# Reading a minibinder's interface with a single-stranded DNA-binding protein

The starting design is an 88-residue helical minibinder that lies across the strands of its target, a single-stranded DNA-binding protein from Clostridia.

Target sequence: MNKVNIIGNVTKDLELKTSESGGTPYVQFIVALNEYIYGTKEKKAIFLETVAFGRQAEVLAAHLVKGSKIAIEGKLSTGSYINKNGVKSYSTKIIVEDFTFVDSKRAIS

Starting binder: GSSMEEEFFRILDANEDNLFEDFQRFFRKNGLGEVWDEAVDIYRDINDYDEENDAFLILAIVFSVFENYEDDEDLAEFFRFFRRFYRQ

Predicted complex (target, then binder):
């Protein structure tokens, strides 16, 4: 099973892109979560790279602005690569499967 | 499953180092070369490195590109297969 559920805030306005060859829309954005540091009043920000494609990308880009709160259901993807220093590195992305705009047209208590 | 489904899973299981080359041959052999080429373009724009190997990301992109062809009766079997595979 590979499923992830997050709720957080979009860190920047979204840039909707369209593929040059076929016109498929896509968007790449960061969702910030704040988690309390155990035993303190301080929070630590967690930044999660998120990607969406097709109709979902269009809807997300049309609705989300910097600071928007969103609930995302998706899958984790992880890639590996050799960086500019010759060191093996990893990237992890959330691939959007479903989403809900928080406090917009659907109440979430 | 079908011989197409068996070949697809053989590529996933056999050799991750050659994954993109093997998928390119698979999709082109089955009449889906344009779908694959568009998905690779999007994949490379999302990733800063050409050598990045992320099978789930590239297949998610292929699925999204493929939705533009969901009404194509010649490709309907591929769409139904990919939808079941990806959404599990």
């Amino acid at each position: 099973m590979n499923k992830v559920n997050i709720i957080g805030n979009v860190t920047k306005d979204l840039e909707l892109k369209t593929s040059e060859s076929g016109g498929t829309p896509y968007v790449q954005f960061i969702v910030a979560l704040n988690e309390y540091i155990y035993g303190t009043k301080e929070k630590k920000a967690i930044f999660l790279e998120t990607v969406a494609f097709g109709r979902q990308a269009e809807v997300l880009a049309a609705h989300l602005v910097k600071g928007s709160k969103i609930a995302i259901e998706g899958k984790l993807s992880t890639g590996s690569y050799i960086n500019k220093n010759g060191v093996k590195s990893y990237s992890t992305k959330i691939i959007v499967e479903d989403f809900t705009f928080v406090d917009s047209k659907r109440a979430i208590s | 499953g079908s011989s197409m489904e068996e070949e697809f899973f053989r590529i996933l299981d056999a050799n991750e180092d050659n994954l993109f080359e093997d998928f390119q041959r698979f999709f082109r052999k089955n009449g889906l070369g344009e779908v694959w080429d568009e998905a690779v373009d999007i994949y490379r724009d999302i990733n800063d490195y050409d050598e990045e190997n992320d099978a789930f990301l590239i297949l998610a992109i292929v699925f999204s590109v493929f939705e533009n062809y969901e009404d194509d009766e010649d490709l309907a079997e591929f769409f139904r297969f990919f939808r079941r595979f990806y959404r599990q």

The binder's helix 3 runs from target Ser19 past Tyr26. The following loop meets the target strand from Ser77 to Tyr81, and helix 4 covers target Phe53 and Ile95. All structures and outcomes here are computed predictions, and none is measured in an assay. Every change is made in the binder, starting from the best design so far.

## 1. Glu38Gln and Tyr49Ile

Problem: Would you expect Glu38Gln with Tyr49Ile to destabilise the complex?

Solution: Yes, it is predicted to be greatly destabilised. Glu38, on helix 3, normally hydrogen-bonds to target Ser19, Thr24 and nearby backbone, while the loop's Tyr49 rests against target Tyr81. Removing the charge and the ring together leaves no reliable pose, so neither can be singled out.

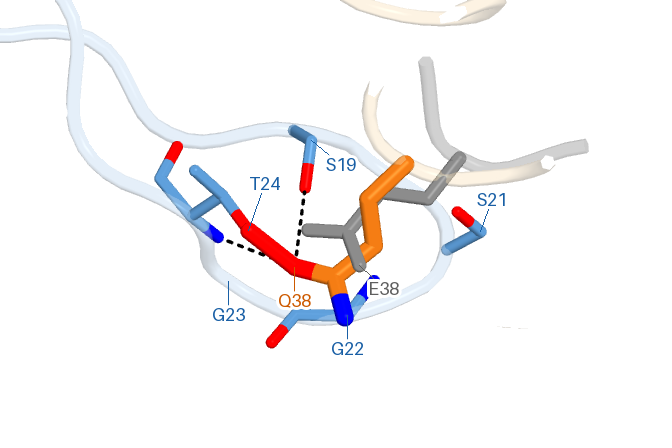
Glu38Gln beside target Ser19 and Thr24, with the old side chain gray, the new one orange and target residues blue. These views use one predicted model apiece and draw its polar contacts as dashes; the discussion ignores those that don't recur across predictions.

## 2. Tyr49Asp and Ile61Val

Problem: Is predicted binding worse or better with Tyr49Asp and Ile61Val?

Solution: Worse. Asp49 gives up the contact with target Tyr81 and finds no steady replacement. On helix 4, the smaller Val61 still meets target Phe53, but binder Leu57 no longer does. Thinner packing around both rings may be the cost.

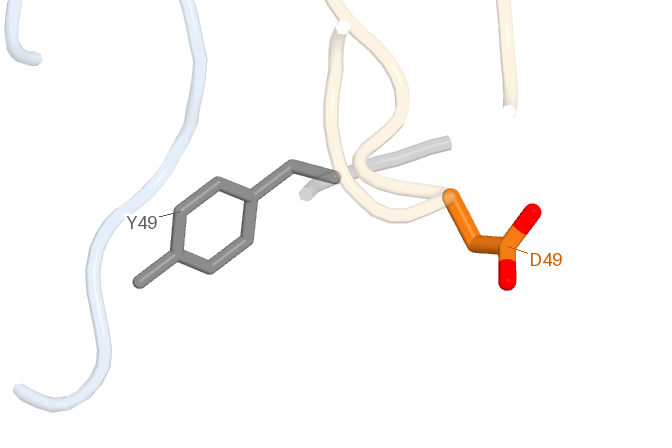
Tyr49Asp, with the old binder laid onto the new pose and no target residue near enough to draw.

## 3. Asp45Lys, Ile46Val and Glu51Asp

Problem: Does the Asp45Lys, Ile46Val, Glu51Asp variant enhance binding?

Solution: No, predicted binding falls sharply. Lys45 reverses a charge on helix 3, losing the salt bridge to target Lys17 and the hydrogen bond to Tyr26. Val46 no longer reaches target Val51, Phe53 or Lys93. Asp51 gains contacts with target Tyr81 and the Ile82 backbone, apparently too little compensation.

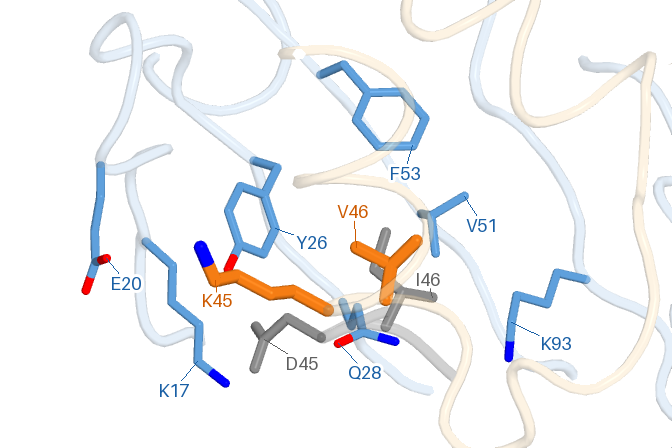
Ile46Val and Asp45Lys with target Lys17, Tyr26, Val51 and Phe53.

## 4. Glu38Asn, Asn53Asp and Ala60Gln

Problem: Could you check whether Glu38Asn, Asn53Asp and Ala60Gln give the target a stronger partner?

Solution: No, a far weaker one is predicted. Asn38 is shorter than glutamate and neutral, Asp53 adds charge where the loop pairs with the backbone of target Ser80, and Gln60 brings polar bulk toward target Ile95. With no dependable pose, the cause stays open.

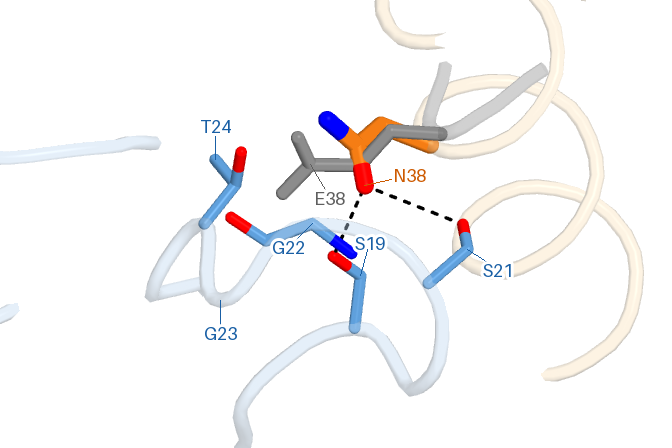
Glu38Asn near target Ser19, Gly23 and Thr24.

## 5. Glu52Gln, Asn53Lys and Val65Tyr

Problem: Would you expect Glu52Gln, Asn53Lys and Val65Tyr to destabilise the complex?

Solution: Yes, severely, in the prediction. The first two changes make the loop more positive near target Lys93, previously Glu52's salt-bridge partner. Tyr65 puts a large ring where valine touches target Thr24. The placement becomes too uncertain to tell which matters.

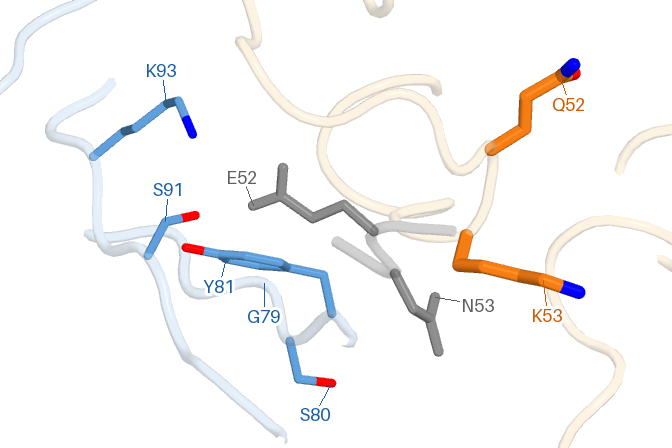
Glu52Gln and Asn53Lys, laid onto the earlier pose, near target Ser80, Tyr81 and Lys93.

## 6. Asp54Leu and Tyr86Phe

Problem: Is binding worse or better with Asp54Leu and Tyr86Phe?

Solution: Much worse, as modelled. The loop's Asp54 hydrogen-bonds to target Ser77, which a leucine side chain cannot do. Tyr86, on helix 5, only grazes the target, making Leu54 the likelier culprit, though no clear pose emerges to confirm it.

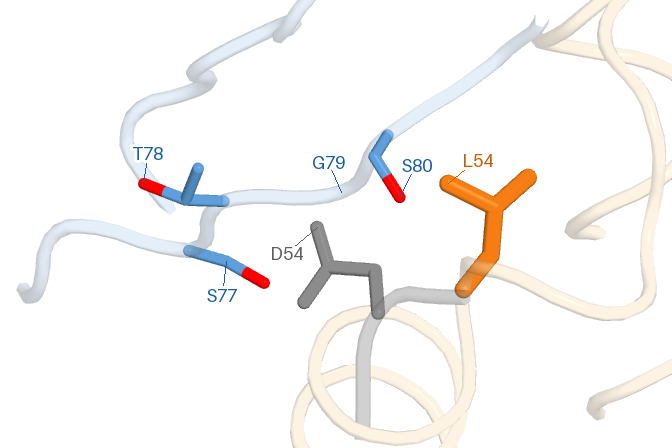
Asp54Leu beside target Ser77, Thr78 and Gly79.

## 7. Ile46Asp, Asn53Met and Ser64Thr

Problem: Does the Ile46Asp, Asn53Met, Ser64Thr variant enhance binding?

Solution: No, it greatly reduces predicted binding, and the binder has no settled position. Ile46 normally nestles among target Tyr26, Val51 and Phe53, probably a poor setting for a charge. Met53 also makes the loop greasier, and Thr64 adds a methyl where serine bonds to the backbone of target Gly54.

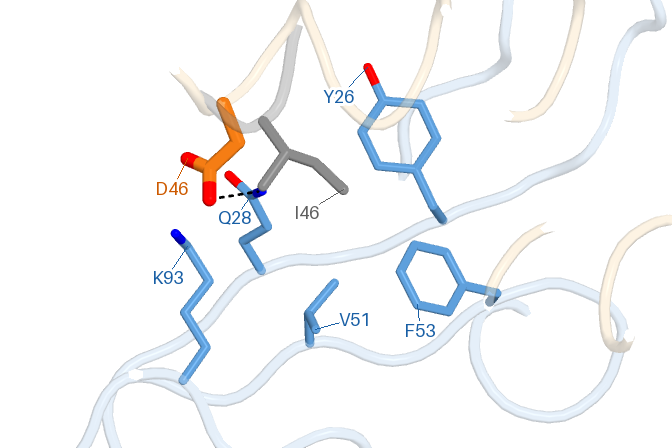
Ile46Asp among target Tyr26, Val51, Phe53 and Lys93.

## 8. Asn53Gln, Asp54Asn and Leu57Pro

Problem: Could you check whether Asn53Gln, Asp54Asn and Leu57Pro make a stronger partner?

Solution: No, a weaker one is expected. The pose shifts: Gln53 keeps its backbone bond to target Ser80 and reaches Ile82, while Asn54 trades target Ser77 for Ser80. Pro57 leaves target Phe53, Lys93 and Ile95 for Thr78 and Gly79. Proline may distort helix 4, and binder Ile46 also loses target Val51 and Phe53.

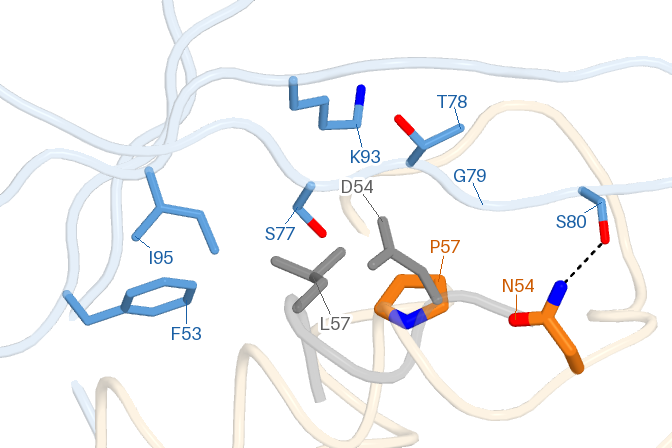
Leu57Pro and Asp54Asn with target Phe53, Ser77, Ser80 and Ile95.

## 9. Ile42Trp and Tyr49Val

Problem: Would you expect Ile42Trp with Tyr49Val to destabilise the complex?

Solution: Yes, a large loss of stability is predicted. Ile42, on helix 3, fits between target Ser19, Thr24, Tyr26 and Phe53, where tryptophan may be too big. Val49 also removes the ring beside target Tyr81. No trustworthy pose remains to inspect.

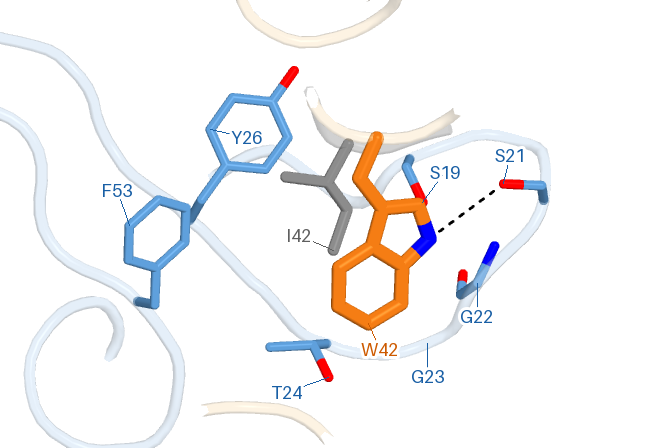
Ile42Trp near target Ser19, Thr24, Tyr26 and Phe53.

## 10. Tyr49Trp and Ala60Ile

Problem: Is binding worse or better with Tyr49Trp and Ala60Ile?

Solution: Far worse, by prediction. Both changes enlarge side chains already touching the target, at Tyr81 and Ile95 respectively. Crowding is plausible, but the binder's placement is too doubtful to show it.

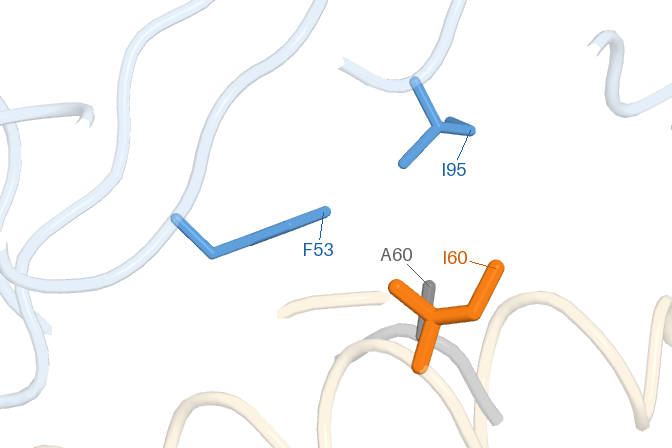
Ala60Ile beside target Phe53 and Ile95.

## 11. Phe9Leu, Glu52Ile and Ala55Val

Problem: Does the Phe9Leu, Glu52Ile, Ala55Val variant enhance binding?

Solution: Yes, it enhances predicted binding and becomes the best design so far, with all three changes carried forward. Leu9 on helix 1 and Val55 on helix 4 make no steady target contact. Nor does Ile52, which gives up glutamate's bonds to target Ser91 and Lys93.

Binder Asn53 loses its backbone pairing with target Ser80, but Tyr49 gains target Ser91, and Glu51 gains target Tyr81 and the Ile82 backbone. The loop may simply sit better, although no single change can take the credit.

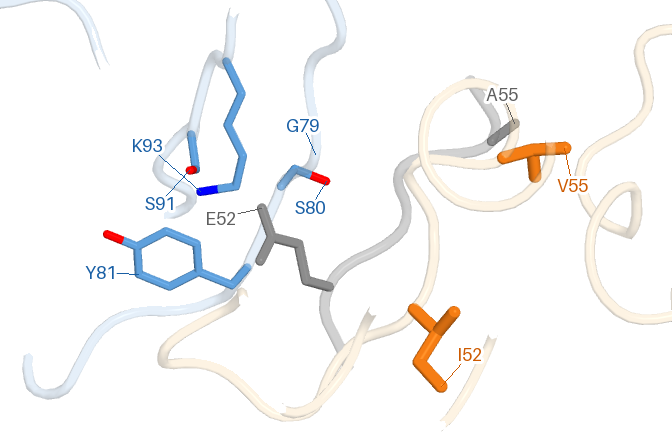
Glu52Ile and Ala55Val near target Tyr81, Ser91 and Lys93.

## 12. Ile46Leu, Asp54Phe and Leu57Gly

Problem: Could you check whether Ile46Leu, Asp54Phe and Leu57Gly make a stronger partner?

Solution: No, the predicted partner is much weaker and has no convincing pose. Leu46 reshapes a central hydrophobic contact, and Gly57 removes the side chain covering target Phe53 and Ile95. Phe54 cannot replace aspartate's hydrogen bonds, which by now reach target Ser77 and the Thr78 and Gly79 backbone.

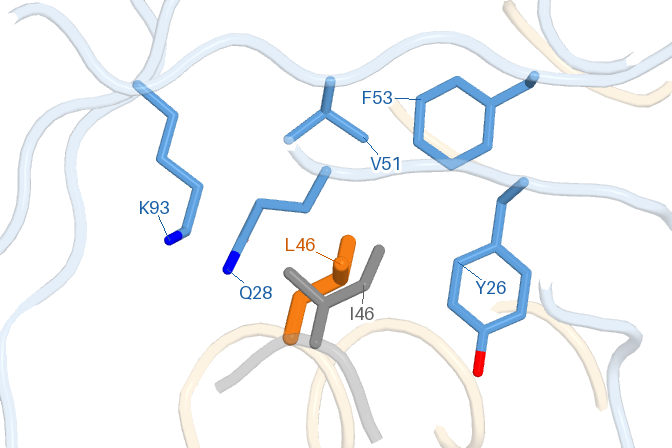
Ile46Leu among target Tyr26, Val51 and Phe53.

## 13. Asp45Glu, Glu51Arg and Ile61Asn

Problem: Would you expect Asp45Glu, Glu51Arg and Ile61Asn to destabilise the complex?

Solution: Yes, it is likely much less stable. Glu45 lengthens the acid facing target Lys17, Arg51 reverses the charge beside target Tyr81, and Asn61 offers a polar group to target Phe53. Without a credible pose, their effects cannot be separated.

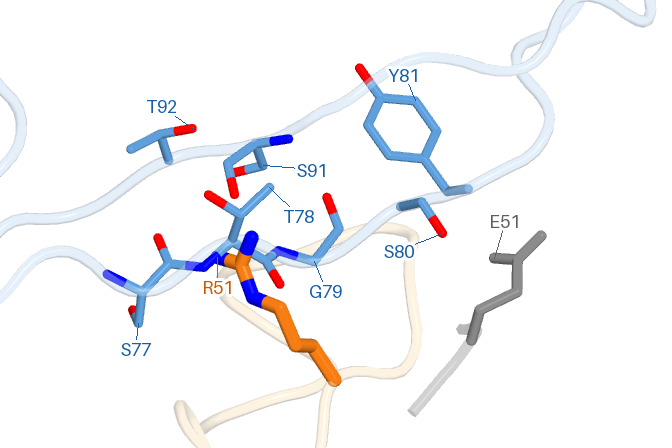
Glu51Arg, laid onto the earlier pose, near target Ser80, Tyr81 and Ser91.

## 14. Glu38Val and Tyr49Asn

Problem: Is binding worse or better with Glu38Val and Tyr49Asn?

Solution: Much worse in the model. Val38 only touches target Ser21, losing all of glutamate's hydrogen bonds. Asn49 loses target Ser91 and just brushes Tyr81, while binder Glu51 and Asn53 also shed contacts. Both ends of the interface appear to loosen.

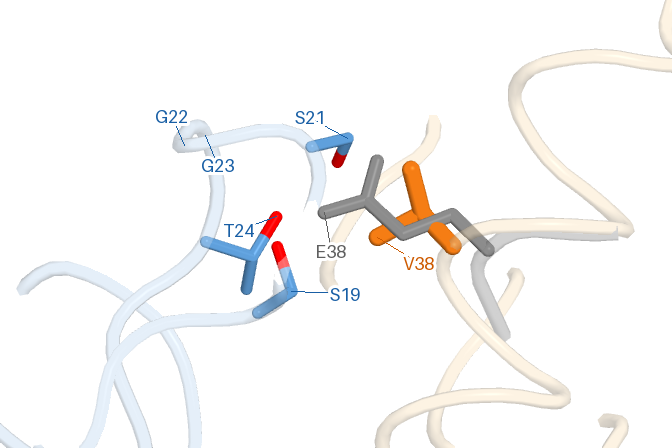
Glu38Val near target Ser19, Ser21 and Thr24.

## 15. Glu38Val, Asp54Glu and Ala60Leu

Problem: Does the Glu38Val, Asp54Glu, Ala60Leu variant enhance binding?

Solution: No, computed binding drops steeply. Val38 again makes no hydrogen bonds, and Leu60, despite its size, scarcely meets target Ile95. Glu54 keeps the bond to target Ser77 and adds a salt bridge to Lys93, but loses the Thr78 backbone bond. A new salt bridge is no guarantee of improvement.

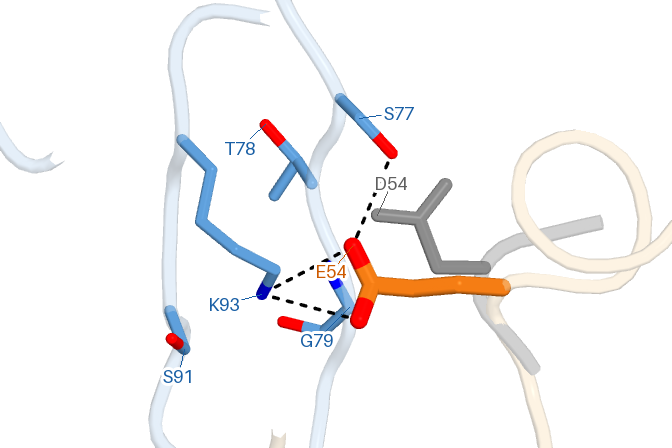
Asp54Glu with target Ser77, Thr78, Gly79 and Lys93.

## 16. Tyr49Ile and Asp54His

Problem: Could you check whether Tyr49Ile and Asp54His make a stronger partner?

Solution: No, a far weaker one is modelled. Ile49 keeps target Tyr81 but loses Ser91. His54 still bonds to target Ser77 and Gly79, swapping the Thr78 backbone for that of Ser91. Binder Asn47 and Asn53 lose their bonds to target Lys93 and Ser80. These shifts do not readily explain so large a drop.

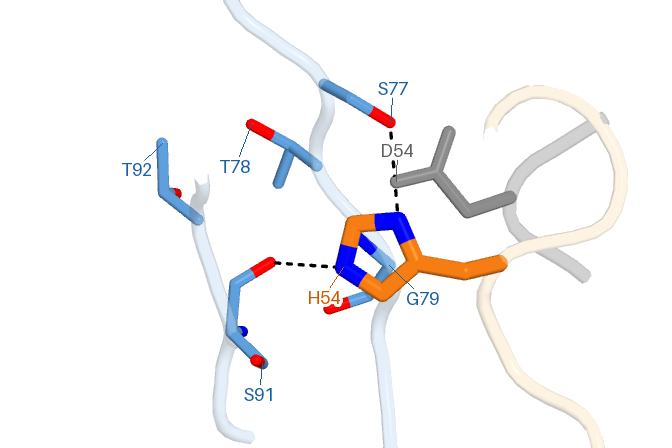
Asp54His beside target Ser77, Gly79 and Ser91.

## 17. Glu38Arg, Asp45Glu and Glu51Ala

Problem: Would you expect Glu38Arg, Asp45Glu and Glu51Ala to destabilise the complex?

Solution: Yes, strong destabilisation is predicted. Arg38 lies against target Ser21 and Gly22 without hydrogen bonding. Glu45 keeps target Tyr26 but exchanges the Lys17 salt bridge for a bond to the Glu20 backbone, so keeping the charge does not keep the partner. Ala51 loses target Tyr81 and Ile82.

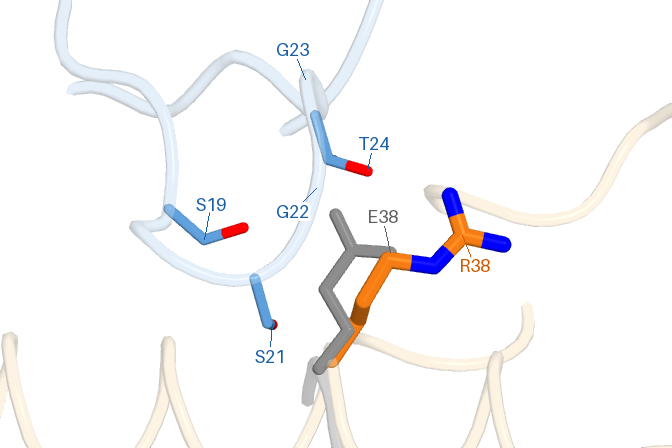
Glu38Arg near target Ser21, Gly22 and Thr24.

## 18. Glu38Asp, Tyr49Asp and Asn68Asp

Problem: Is predicted binding worse or better with Glu38Asp, Tyr49Asp and Asn68Asp?

Solution: Worse. Asp38 preserves the bonds to target Ser19 and Thr24, but Asp49 loses target Ser91, and Asp68 on helix 4 loses asparagine's bond to target Thr24. The drop is milder than in the other designs changing position 38, suggesting that these target hydroxyls and backbone amides suit a carboxylate.

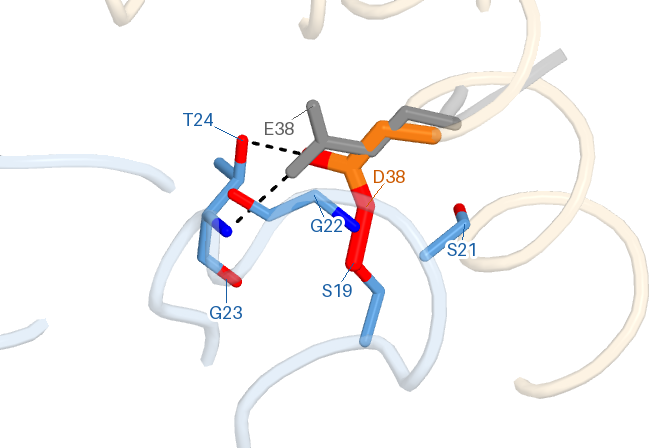
Glu38Asp with target Ser19, Gly22 and Thr24.

## 19. Asp41Glu and Phe56Thr

Problem: Does the Asp41Glu, Phe56Thr variant enhance binding?

Solution: Yes, predicted binding improves, and both changes are kept. Asp41, on helix 3, only skims target Ser21. The longer Glu41 hydrogen-bonds to it and to the Glu20 and Ser21 backbone, despite Glu20's like charge. On helix 4, Thr56 meets target Lys75 and Ser77, whereas phenylalanine hardly touches Ile95. Either gain may outweigh binder Gln88's lost bond to target Lys75.

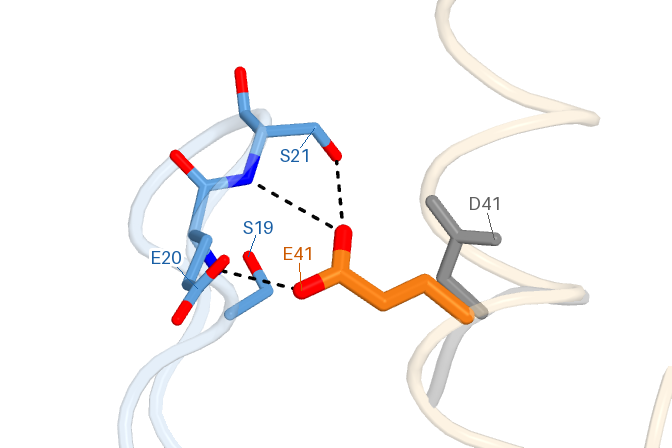
Asp41Glu beside target Ser19, Glu20 and Ser21.

## What this target wants from a binder

The overall best is design 19, carrying Phe9Leu, Asp41Glu, Glu52Ile, Ala55Val and Phe56Thr. It is predicted to bind far better than the start, with a confidently modelled interface.

Final binder: GSSMEEEFLRILDANEDNLFEDFQRFFRKNGLGEVWDEAVEIYRDINDYDEINDVTLILAIVFSVFENYEDDEDLAEFFRFFRRFYRQ

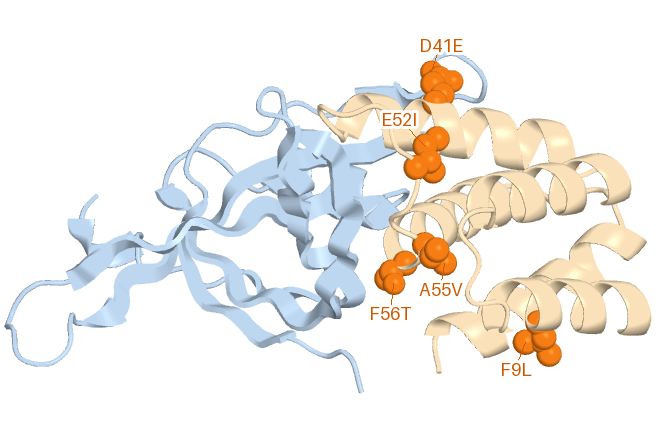
The final complex, with the target pale blue, the binder pale orange and side chains that differ from the start as orange spheres.

Because changes come in groups, the preferences for individual positions are inferences. The predictions favor acids on helix 3: Glu38 and Glu41 for the hydroxyls and backbone from target Ser19 to Thr24, and the short Asp45 for target Lys17 and Tyr26. They favor aliphatic Ile42, Ile46, Leu57 and Ile61 around target Phe53, with a small Ala60 against target Ile95.

Along the far strand, they favor Tyr49 and Glu51 beside target Tyr81, Asp54 bonding to target Ser77 and the adjoining backbone, and a compact Thr56 nearby. A salt bridge from binder position 52 appears dispensable.

The predictions argue against neutralising or reversing the acids at binder positions 38, 45 and 54, replacing Tyr49, adding bulk at 42 or 60, and putting polar residues, glycine or proline into the hydrophobic patch.